# Fitting an antibody to ATG12

This site on the ubiquitin-like protein ATG12 from Neocallimastigaceae mixes charged side chains, hydrophobic ones and exposed backbone, mostly in loops. A binder must cover the greasy parts while compensating polar groups for the water they lose.

Target: MSEKIIVRFRAVGDAPLLKSPVFKVDGNKEFSTLINGLKIKLKQCSNLHFYINNSFSPSPDEIINNLYKCFGSGGELQVNYANMPAYG

Starting antibody Fv: VH: EVKLLESGGGLVKPGGSLKLSCTASGIDIDMYIMSWVRQIPEKRLEWVASIDQRGILSYPDSVAGRFTISRDNVRNILYLQMSSLRSEDTALYYCARSKTLSYWGQGTLVTVSS VL: DIVMTQAAFSNPVTLGTSASISCRSTKSLVDSDGFQELYWYLQKPGQSPQLLIYQASVRFSGVPNRFSSSGSGTDFTLRISRVEAEDVGVYYCAQGLDLPLTFGGGTKLEIK

Structure prediction before any mutation:
């Protein structure tokens, strides 16, 4: 039995905002499950990237509880999201 | 394609009122901070109002109590109700999207003159 | 209120050379998450402002890579390599850290 993990999403730059950016999620789920649900709420299915501590981009297969163990603070895991930057 | 179009500007006497509209397409304005920014022609830009995705309103002291920002999420229109207008409110009024002010309309001119 | 300061004019530049525009704030623009809330806009003659750079260093979609921004805390510089005629206009910096949101007075870029 896994405990729920509190995940807080933070919009960076020009990314769309959530009214309620805090999710309680099953820590045994993969990161992709959470992100797919988030993209629906944001009404934006592409051109977003997700990262922790300004540098680490979790793979889709990463288990949420492992991300929390590595990067969690204050009872929460914070995940930033932004529009993909211009390539050049 | 994101488009913002302001309307409702015009000539008004001091003490008067005016309601500006900003019609948005290509986005849902309730997903962003939406702002009004004004510009005295070819001079400084001044932020005058914002409404966030939760409906929290913000104003600078220069317009607080006189201006009210609001929106109609069904019609996707942002509003600025201006009252107790003064000559220093004369400016081109833009609506702009997000905290970054990433998209701007063409502006609507408000002239306050006796 | 955070005051944003820019010189009103840059030195006129020759097409194809580089230009730099400076901006200074009265308070560090680094937020609690480490983001720098500094923005750059260009207003071309007769047009509304357009976003060039957000969060101090990130080019907005569609902005040519000859625009770049550097600096930290309170001092920022927008650099334009290989200046083109379409780059003429007034460049504004702005801060998004604290309300009220505030803009610099603008720096006019001229071609000689």
């Amino acid at each position: 039995m896994s405990e729920k993990i509190i995940v807080r999403f933070r919009a960076v730059g020009d990314a769309p905002l959530l009214k309620s950016p805090v999710f309680k999620v099953d820590g045994n789920k993969e990161f992709s499950t959470l992100i797919n649900g988030l993209k629906i709420k944001l009404k934006q299915c592409s051109n977003l990237h997700f990262y922790i501590n300004n540098s680490f981009s979790p793979s889709p297969d990463e288990i949420i509880n492992n991300l929390y163990k590595c990067f969690g603070s204050g009872g929460e895991l914070q995940v930033n999201y932004a529009n993909m930057p211009a390539y050049g | 394609e994101v488009k913002l179009l302001e309307s409702g500007g015009g000539l008004v006497k001091p003490g008067g009122s005016l309601k500006l509209s900003c019609t948005a397409s290509g986005i849902d304005i309730d997903m962003y901070i939406m702002s009004w920014v004004r510009q005295i022609p070819e001079k400084r830009l001044e932020w005058v109002a914002s409404i966030d995705q939760r409906g929290i309103l913000s104003y600078p002291d220069s317009v607080a109590g006189r201006f009210t920002i609001s929106r109609d999420n069904v019609r996707n229109i942002l509003y600025l109700q201006m009252s107790s207008l003064r000559s220093e409110d004369t400016a081109l009024y833009y609506c702009a999207r997000s905290k970054t002010l990433s998209y701007w309309g063409q502006g609507t001119l408000v002239t306050v003159s006796s | 209120d955070i005051v944003m300061t820019q010189a009103a004019f840059s030195n006129p530049v020759t097409l194809g050379t580089s230009a730099s525009i400076s901006c200074r704030s009265t308070k560090s623009l680094v937020d609690s998450d480490g983001f720098q809330e500094l923005y750059w806009y260009l207003q071309k003659p007769g047009q509304s402002p357009q976003l060039l750079i957000y969060q101090a260093s990130v080019r907005f979609s569609g902005v040519p890579n000859r625009f770049s921004s550097s600096g930290s805390g309170t001092d920022f510089t927008l650099r334009i390599s290989r200046v083109e005629a379409e780059d003429v206009g007034v460049y504004y910096c702005a801060q998004g850290l604290d309300l009220p949101l505030t803009f610099g007075g603008g720096t006019k870029l001229e071609i000689k």

All structures and binding outcomes here are computed, not measured. Numbering is sequential along each chain; binder residues are marked heavy or light, and unmarked residues are the target's.

## Round 1: heavy R97T + light D33P + light V58L

Heavy R97 forms a salt bridge with D14, light D33 pairs with R10, and light V58 has no stable contact. What does replacing them do?

Prediction: Computed binding goes down, and the start remains the incumbent. No reliable pose emerges, so blaming either salt bridge is conjecture.

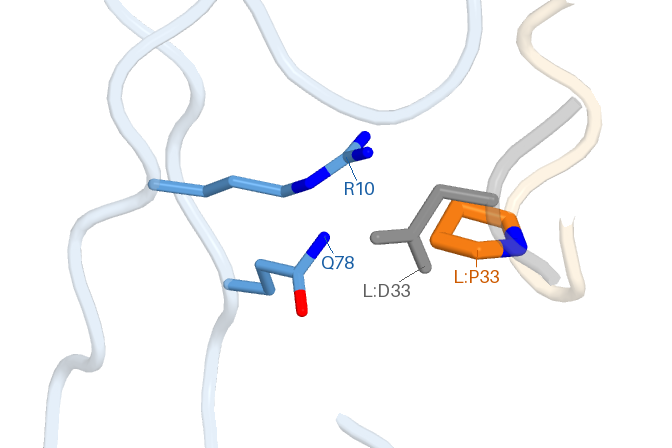
Light D33P beside R10 and Q78, with the old side chain gray, the new orange and target residues blue. Throughout, dashed lines are the polar contacts of just the one model drawn; the discussion ignores those that don't recur across predictions.

## Round 2: heavy R54Y

Heavy R54 rests against K19. How does tyrosine compare?

Prediction: Computed binding is about level, and the incumbent stays. Tyrosine still meets K19, which gains a salt bridge with heavy D30, but heavy Q53 loses L18. These shifts may cancel.

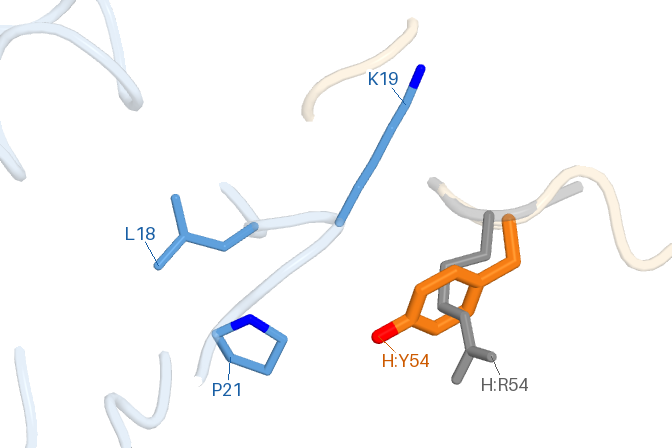
Heavy R54Y with L18, K19 and P21.

## Round 3: light F35Q

Light F35 lies against R10. What happens when an amide replaces its ring?

Prediction: The variant roughly ties in silico and is not kept. Glutamine only grazes R10, suggesting that this packing contributes little.

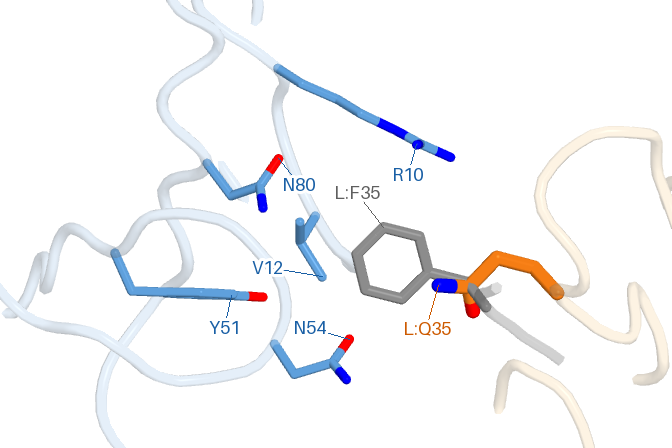
Light F35Q near R10, V12 and N54.

## Round 4: heavy S98Y + light D33S + light F35Q

Heavy S98 hydrogen-bonds to D14, while light D33 and light F35 contact R10. How does this combination fare?

Prediction: It underperforms in silico, with no dependable pose. Light F35Q alone is neutral, so suspicion falls on the others, perhaps on tyrosine crowding D14.

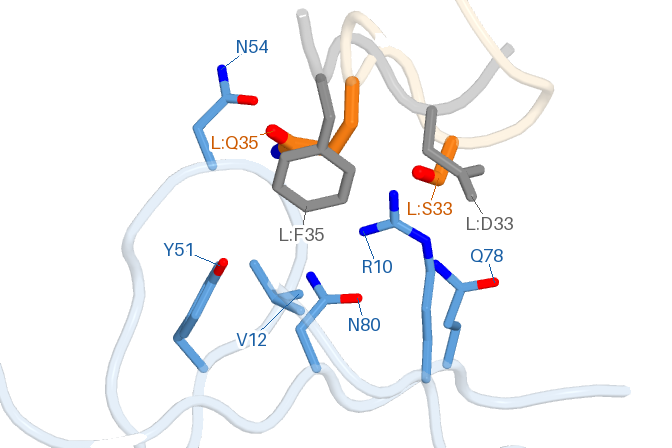
Light D33S + light F35Q near R10, V12 and N54.

## Round 5: heavy M31F

In CDR-H1, heavy M31 touches P16 and L42 and hydrogen-bonds to L17, backbone to backbone. What does phenylalanine change?

Prediction: Computed binding goes up, making this the incumbent. The backbone bond persists, and the ring meets L42 and K43. Heavy D28 loses its salt bridge to K43 as heavy D30 gains one to K19. The rigid ring probably suits leucine and lysine's hydrocarbon stem.

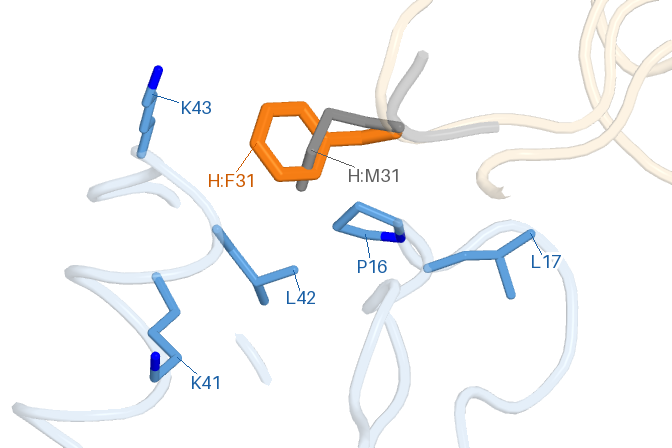
Heavy M31F among P16, L17, L42 and K43.

## Round 6: heavy Y32L + heavy T100R + heavy Y103H

Heavy Y32 touches P16, heavy T100 contacts G13 and hydrogen-bonds to D14, and heavy Y103 skims D14. What follows from these substitutions?

Prediction: They are expected to hurt badly. The binder cannot be placed reliably; arginine may be too long beside G13, though no substitution is isolated.

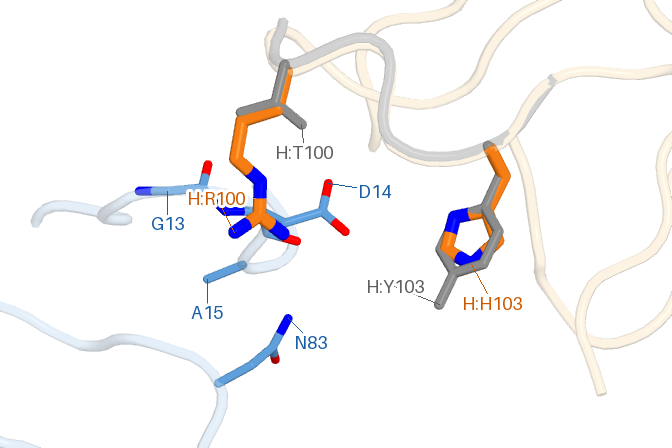
Heavy T100R + heavy Y103H, overlaid on the earlier design's pose, near G13 and D14.

## Round 7: heavy Q53R

In CDR-H2, heavy Q53 touches L17 and K19 and hydrogen-bonds to the L18 backbone. How does arginine fare?

Prediction: It is predicted to impair binding. Arginine bonds to the L17 backbone but brings positive charge near K19, which loses its contacts with heavy D30 and heavy R54. Repulsion is the likely cause.

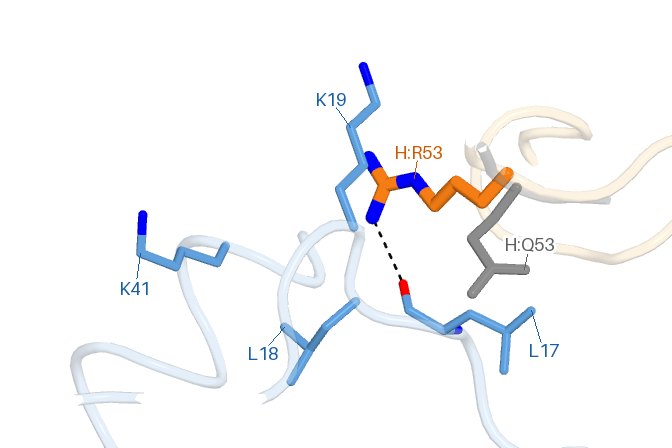
Heavy Q53R beside L17, L18 and K19.

## Round 8: heavy S98Y + heavy S102R + heavy Y103E

In CDR-H3, heavy S98 and heavy S102 hydrogen-bond to D14, which heavy Y103 brushes. What if all are exchanged?

Prediction: Computed binding drops sharply. None of the new residues holds a lasting target contact. Small hydroxyls probably reach D14 with a geometry that larger groups cannot copy.

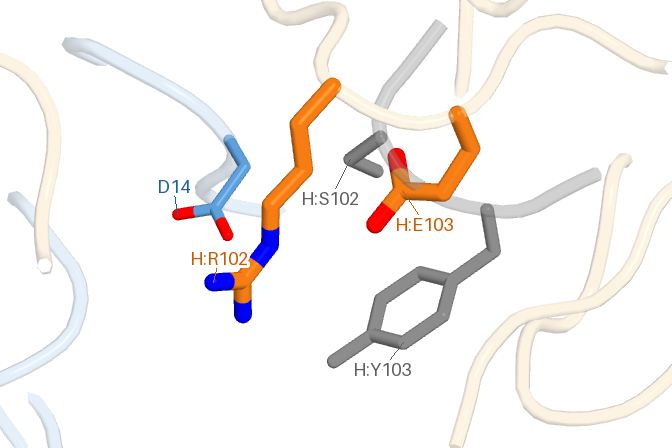
Heavy S102R + heavy Y103E with D14.

## Round 9: heavy F31L + heavy T100W

Heavy F31 contacts L17, L42 and K43; heavy T100 meets G13 and D14. What do leucine and tryptophan bring?

Prediction: The pair greatly underperforms in silico and yields no trustworthy pose. Tryptophan may overfill the space beside G13, but losing the phenyl ring could also matter.

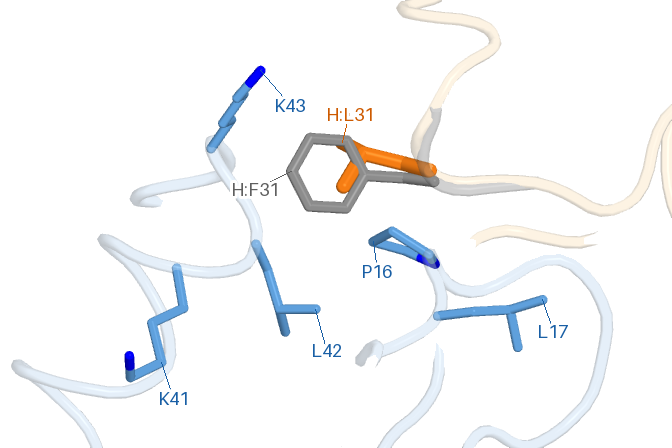
Heavy F31L near L17, L42 and K43.

## Round 10: heavy F31L + heavy S102V

Heavy F31 leans on L42 and K43, and heavy S102 hydrogen-bonds to D14. How do aliphatic replacements compare?

Prediction: Computed binding falls steeply, leaving the pose uncertain. Valine has no hydroxyl to offer D14, a plausible cost that cannot be separated from leucine's effect.

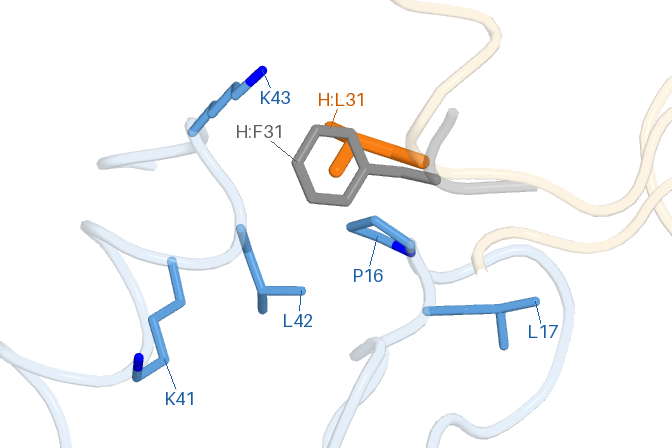
Heavy F31L with P16, L42 and K43.

## Round 11: heavy F31I + heavy I33L + heavy R97Y

Heavy F31 covers L42 and K43, heavy I33 touches L17, and heavy R97 pairs with D14. What is the combined effect?

Prediction: These substitutions are predicted to impair binding severely. Without a credible pose, removal of the charge opposite D14 is only a suspect.

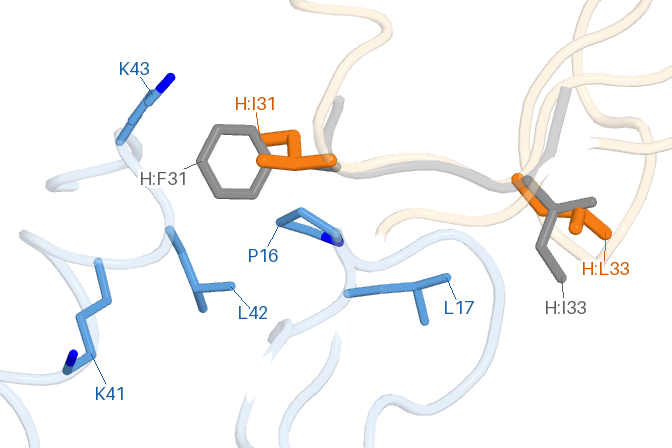
Heavy F31I + heavy I33L near P16, L17 and L42.

## Round 12: heavy R54L + heavy T100V

Heavy R54 now touches K19 and bonds to its backbone; heavy T100 contacts G13 and hydrogen-bonds to D14. What happens when both turn nonpolar?

Prediction: The pair outperforms in silico and becomes the incumbent. Leucine rests on K19, valine covers G13 and D14, and heavy Y32 gains a hydrogen bond to Q44. Valine preserves threonine's shape, apparently making the hydroxyl dispensable, while leucine removes positive charge near K19. Either could explain the gain.

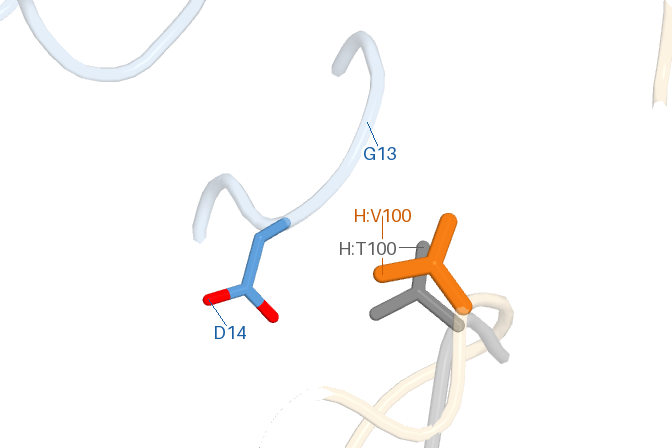
Heavy T100V beside G13 and D14.

## Round 13: heavy S102K + light D31L + light Y54T

Heavy S102 hydrogen-bonds to D14, light D31 pairs with R10, and light Y54, in the framework, touches G13. How does the variant compare?

Prediction: Computed binding goes far down, although lysine forms a salt bridge with D14. Leucine scarcely reaches R10, threonine leaves G13, and heavy S98 loses its D14 bond. The new charge pair seemingly cannot repay such scattered losses.

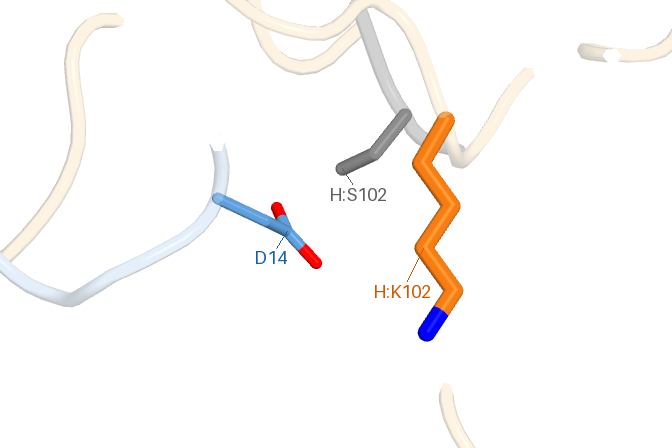
Heavy S102K with D14.

## Round 14: heavy S102T

Heavy S102 both touches and hydrogen-bonds to D14. What does an added methyl group do?

Prediction: It is expected to hurt. Threonine still touches D14, but neither it nor heavy S98 hydrogen-bonds there, and light F60 loses contact with D14. Branching probably disturbs a closely fitted network.

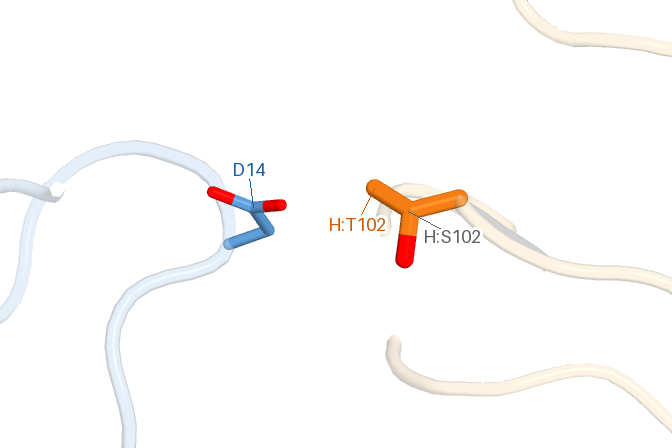
Heavy S102T next to D14.

## Round 15: heavy Q53H + light D33Y + light L97K

Heavy Q53 contacts L17, K19 and the L18 backbone, light D33 pairs with R10, and light L97 has no regular partner. What results?

Prediction: The set is predicted to improve binding and becomes the incumbent. Histidine keeps the backbone bond and lies against L17 and L18. Tyrosine rests on R10 and makes a backbone hydrogen bond with N54; lysine finds no stable contact, and heavy Y32 releases Q44. The rings plausibly supply the gain, but neither is tested alone.

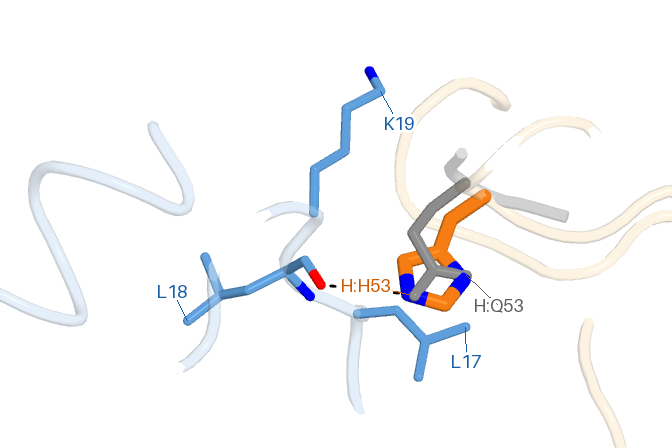
Heavy Q53H beside L17, L18 and K19.

## Round 16: heavy F31L + heavy S102P

Heavy F31 meets L17, L42 and K43, while heavy S102 hydrogen-bonds to D14. How do leucine and proline fare?

Prediction: They underperform by a wide margin in silico. Leucine trades L42 for P16, and proline touches D14 without hydrogen-bonding. Both losses may count, despite a restored salt bridge between heavy D28 and K43.

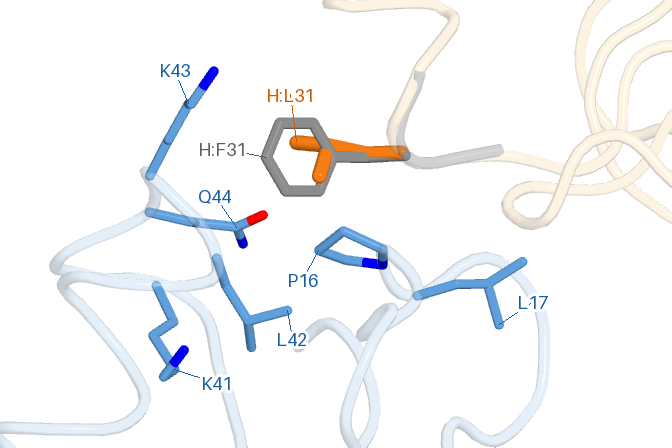
Heavy F31L among P16, L17, L42 and K43.

## Round 17: heavy I33V

Heavy I33 sits against L17. What does shortening it do?

Prediction: Computed binding is essentially unchanged, and isoleucine stays. Valine hardly reaches L17, so this contact appears minor.

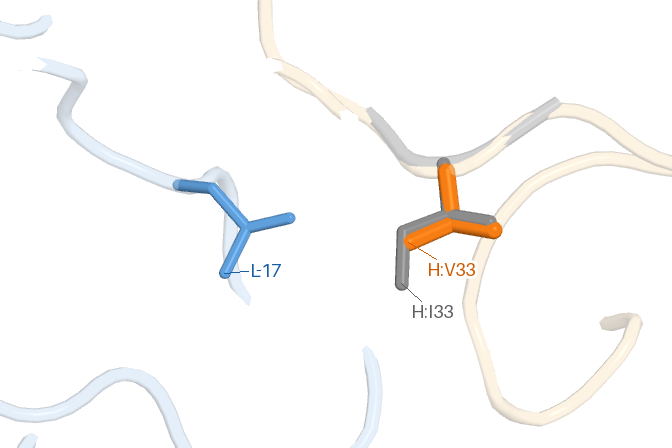
Heavy I33V with L17.

## What this target wants

The best design is the incumbent from round 15, carrying heavy M31F + Q53H + R54L + T100V and light D33Y + L97K. It far outperforms the start in silico, with a confidently modelled interface.

Final sequence: VH: EVKLLESGGGLVKPGGSLKLSCTASGIDIDFYIMSWVRQIPEKRLEWVASIDHLGILSYPDSVAGRFTISRDNVRNILYLQMSSLRSEDTALYYCARSKVLSYWGQGTLVTVSS VL: DIVMTQAAFSNPVTLGTSASISCRSTKSLVDSYGFQELYWYLQKPGQSPQLLIYQASVRFSGVPNRFSSSGSGTDFTLRISRVEAEDVGVYYCAQGKDLPLTFGGGTKLEIK

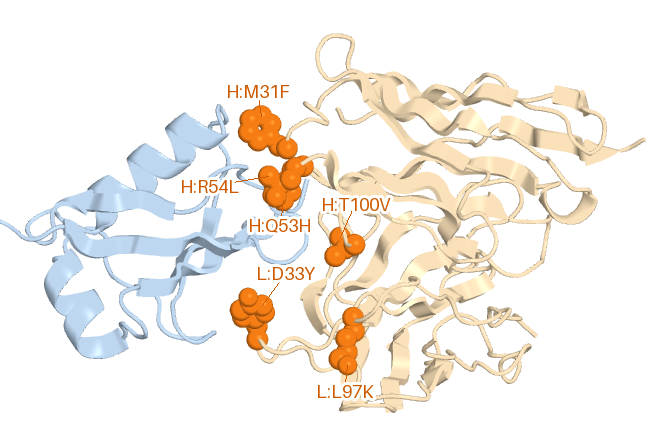
The final complex, with the target pale blue, the binder pale orange and side chains that differ from the start as orange spheres.

The predictions favor surrounding D14 with heavy R97 and the small hydroxyls of heavy S98 and heavy S102, while compact heavy V100 and light Y54 cover G13. Only heavy S102 is tested singly, and even threonine lowers computed binding there.

They also favor phenylalanine at heavy 31 against L42 and K43, a hydrogen-bonding residue such as histidine at heavy 53 for the L18 backbone, and acidic heavy D30 with nonpolar heavy L54 beside K19. R10 accepts aromatic packing from light Y33, while light 35 and heavy 33 tolerate the smaller residues tried.

The predictions argue against arginine at heavy 53, near K19, and most consistently against bulky substitutions around G13 and D14.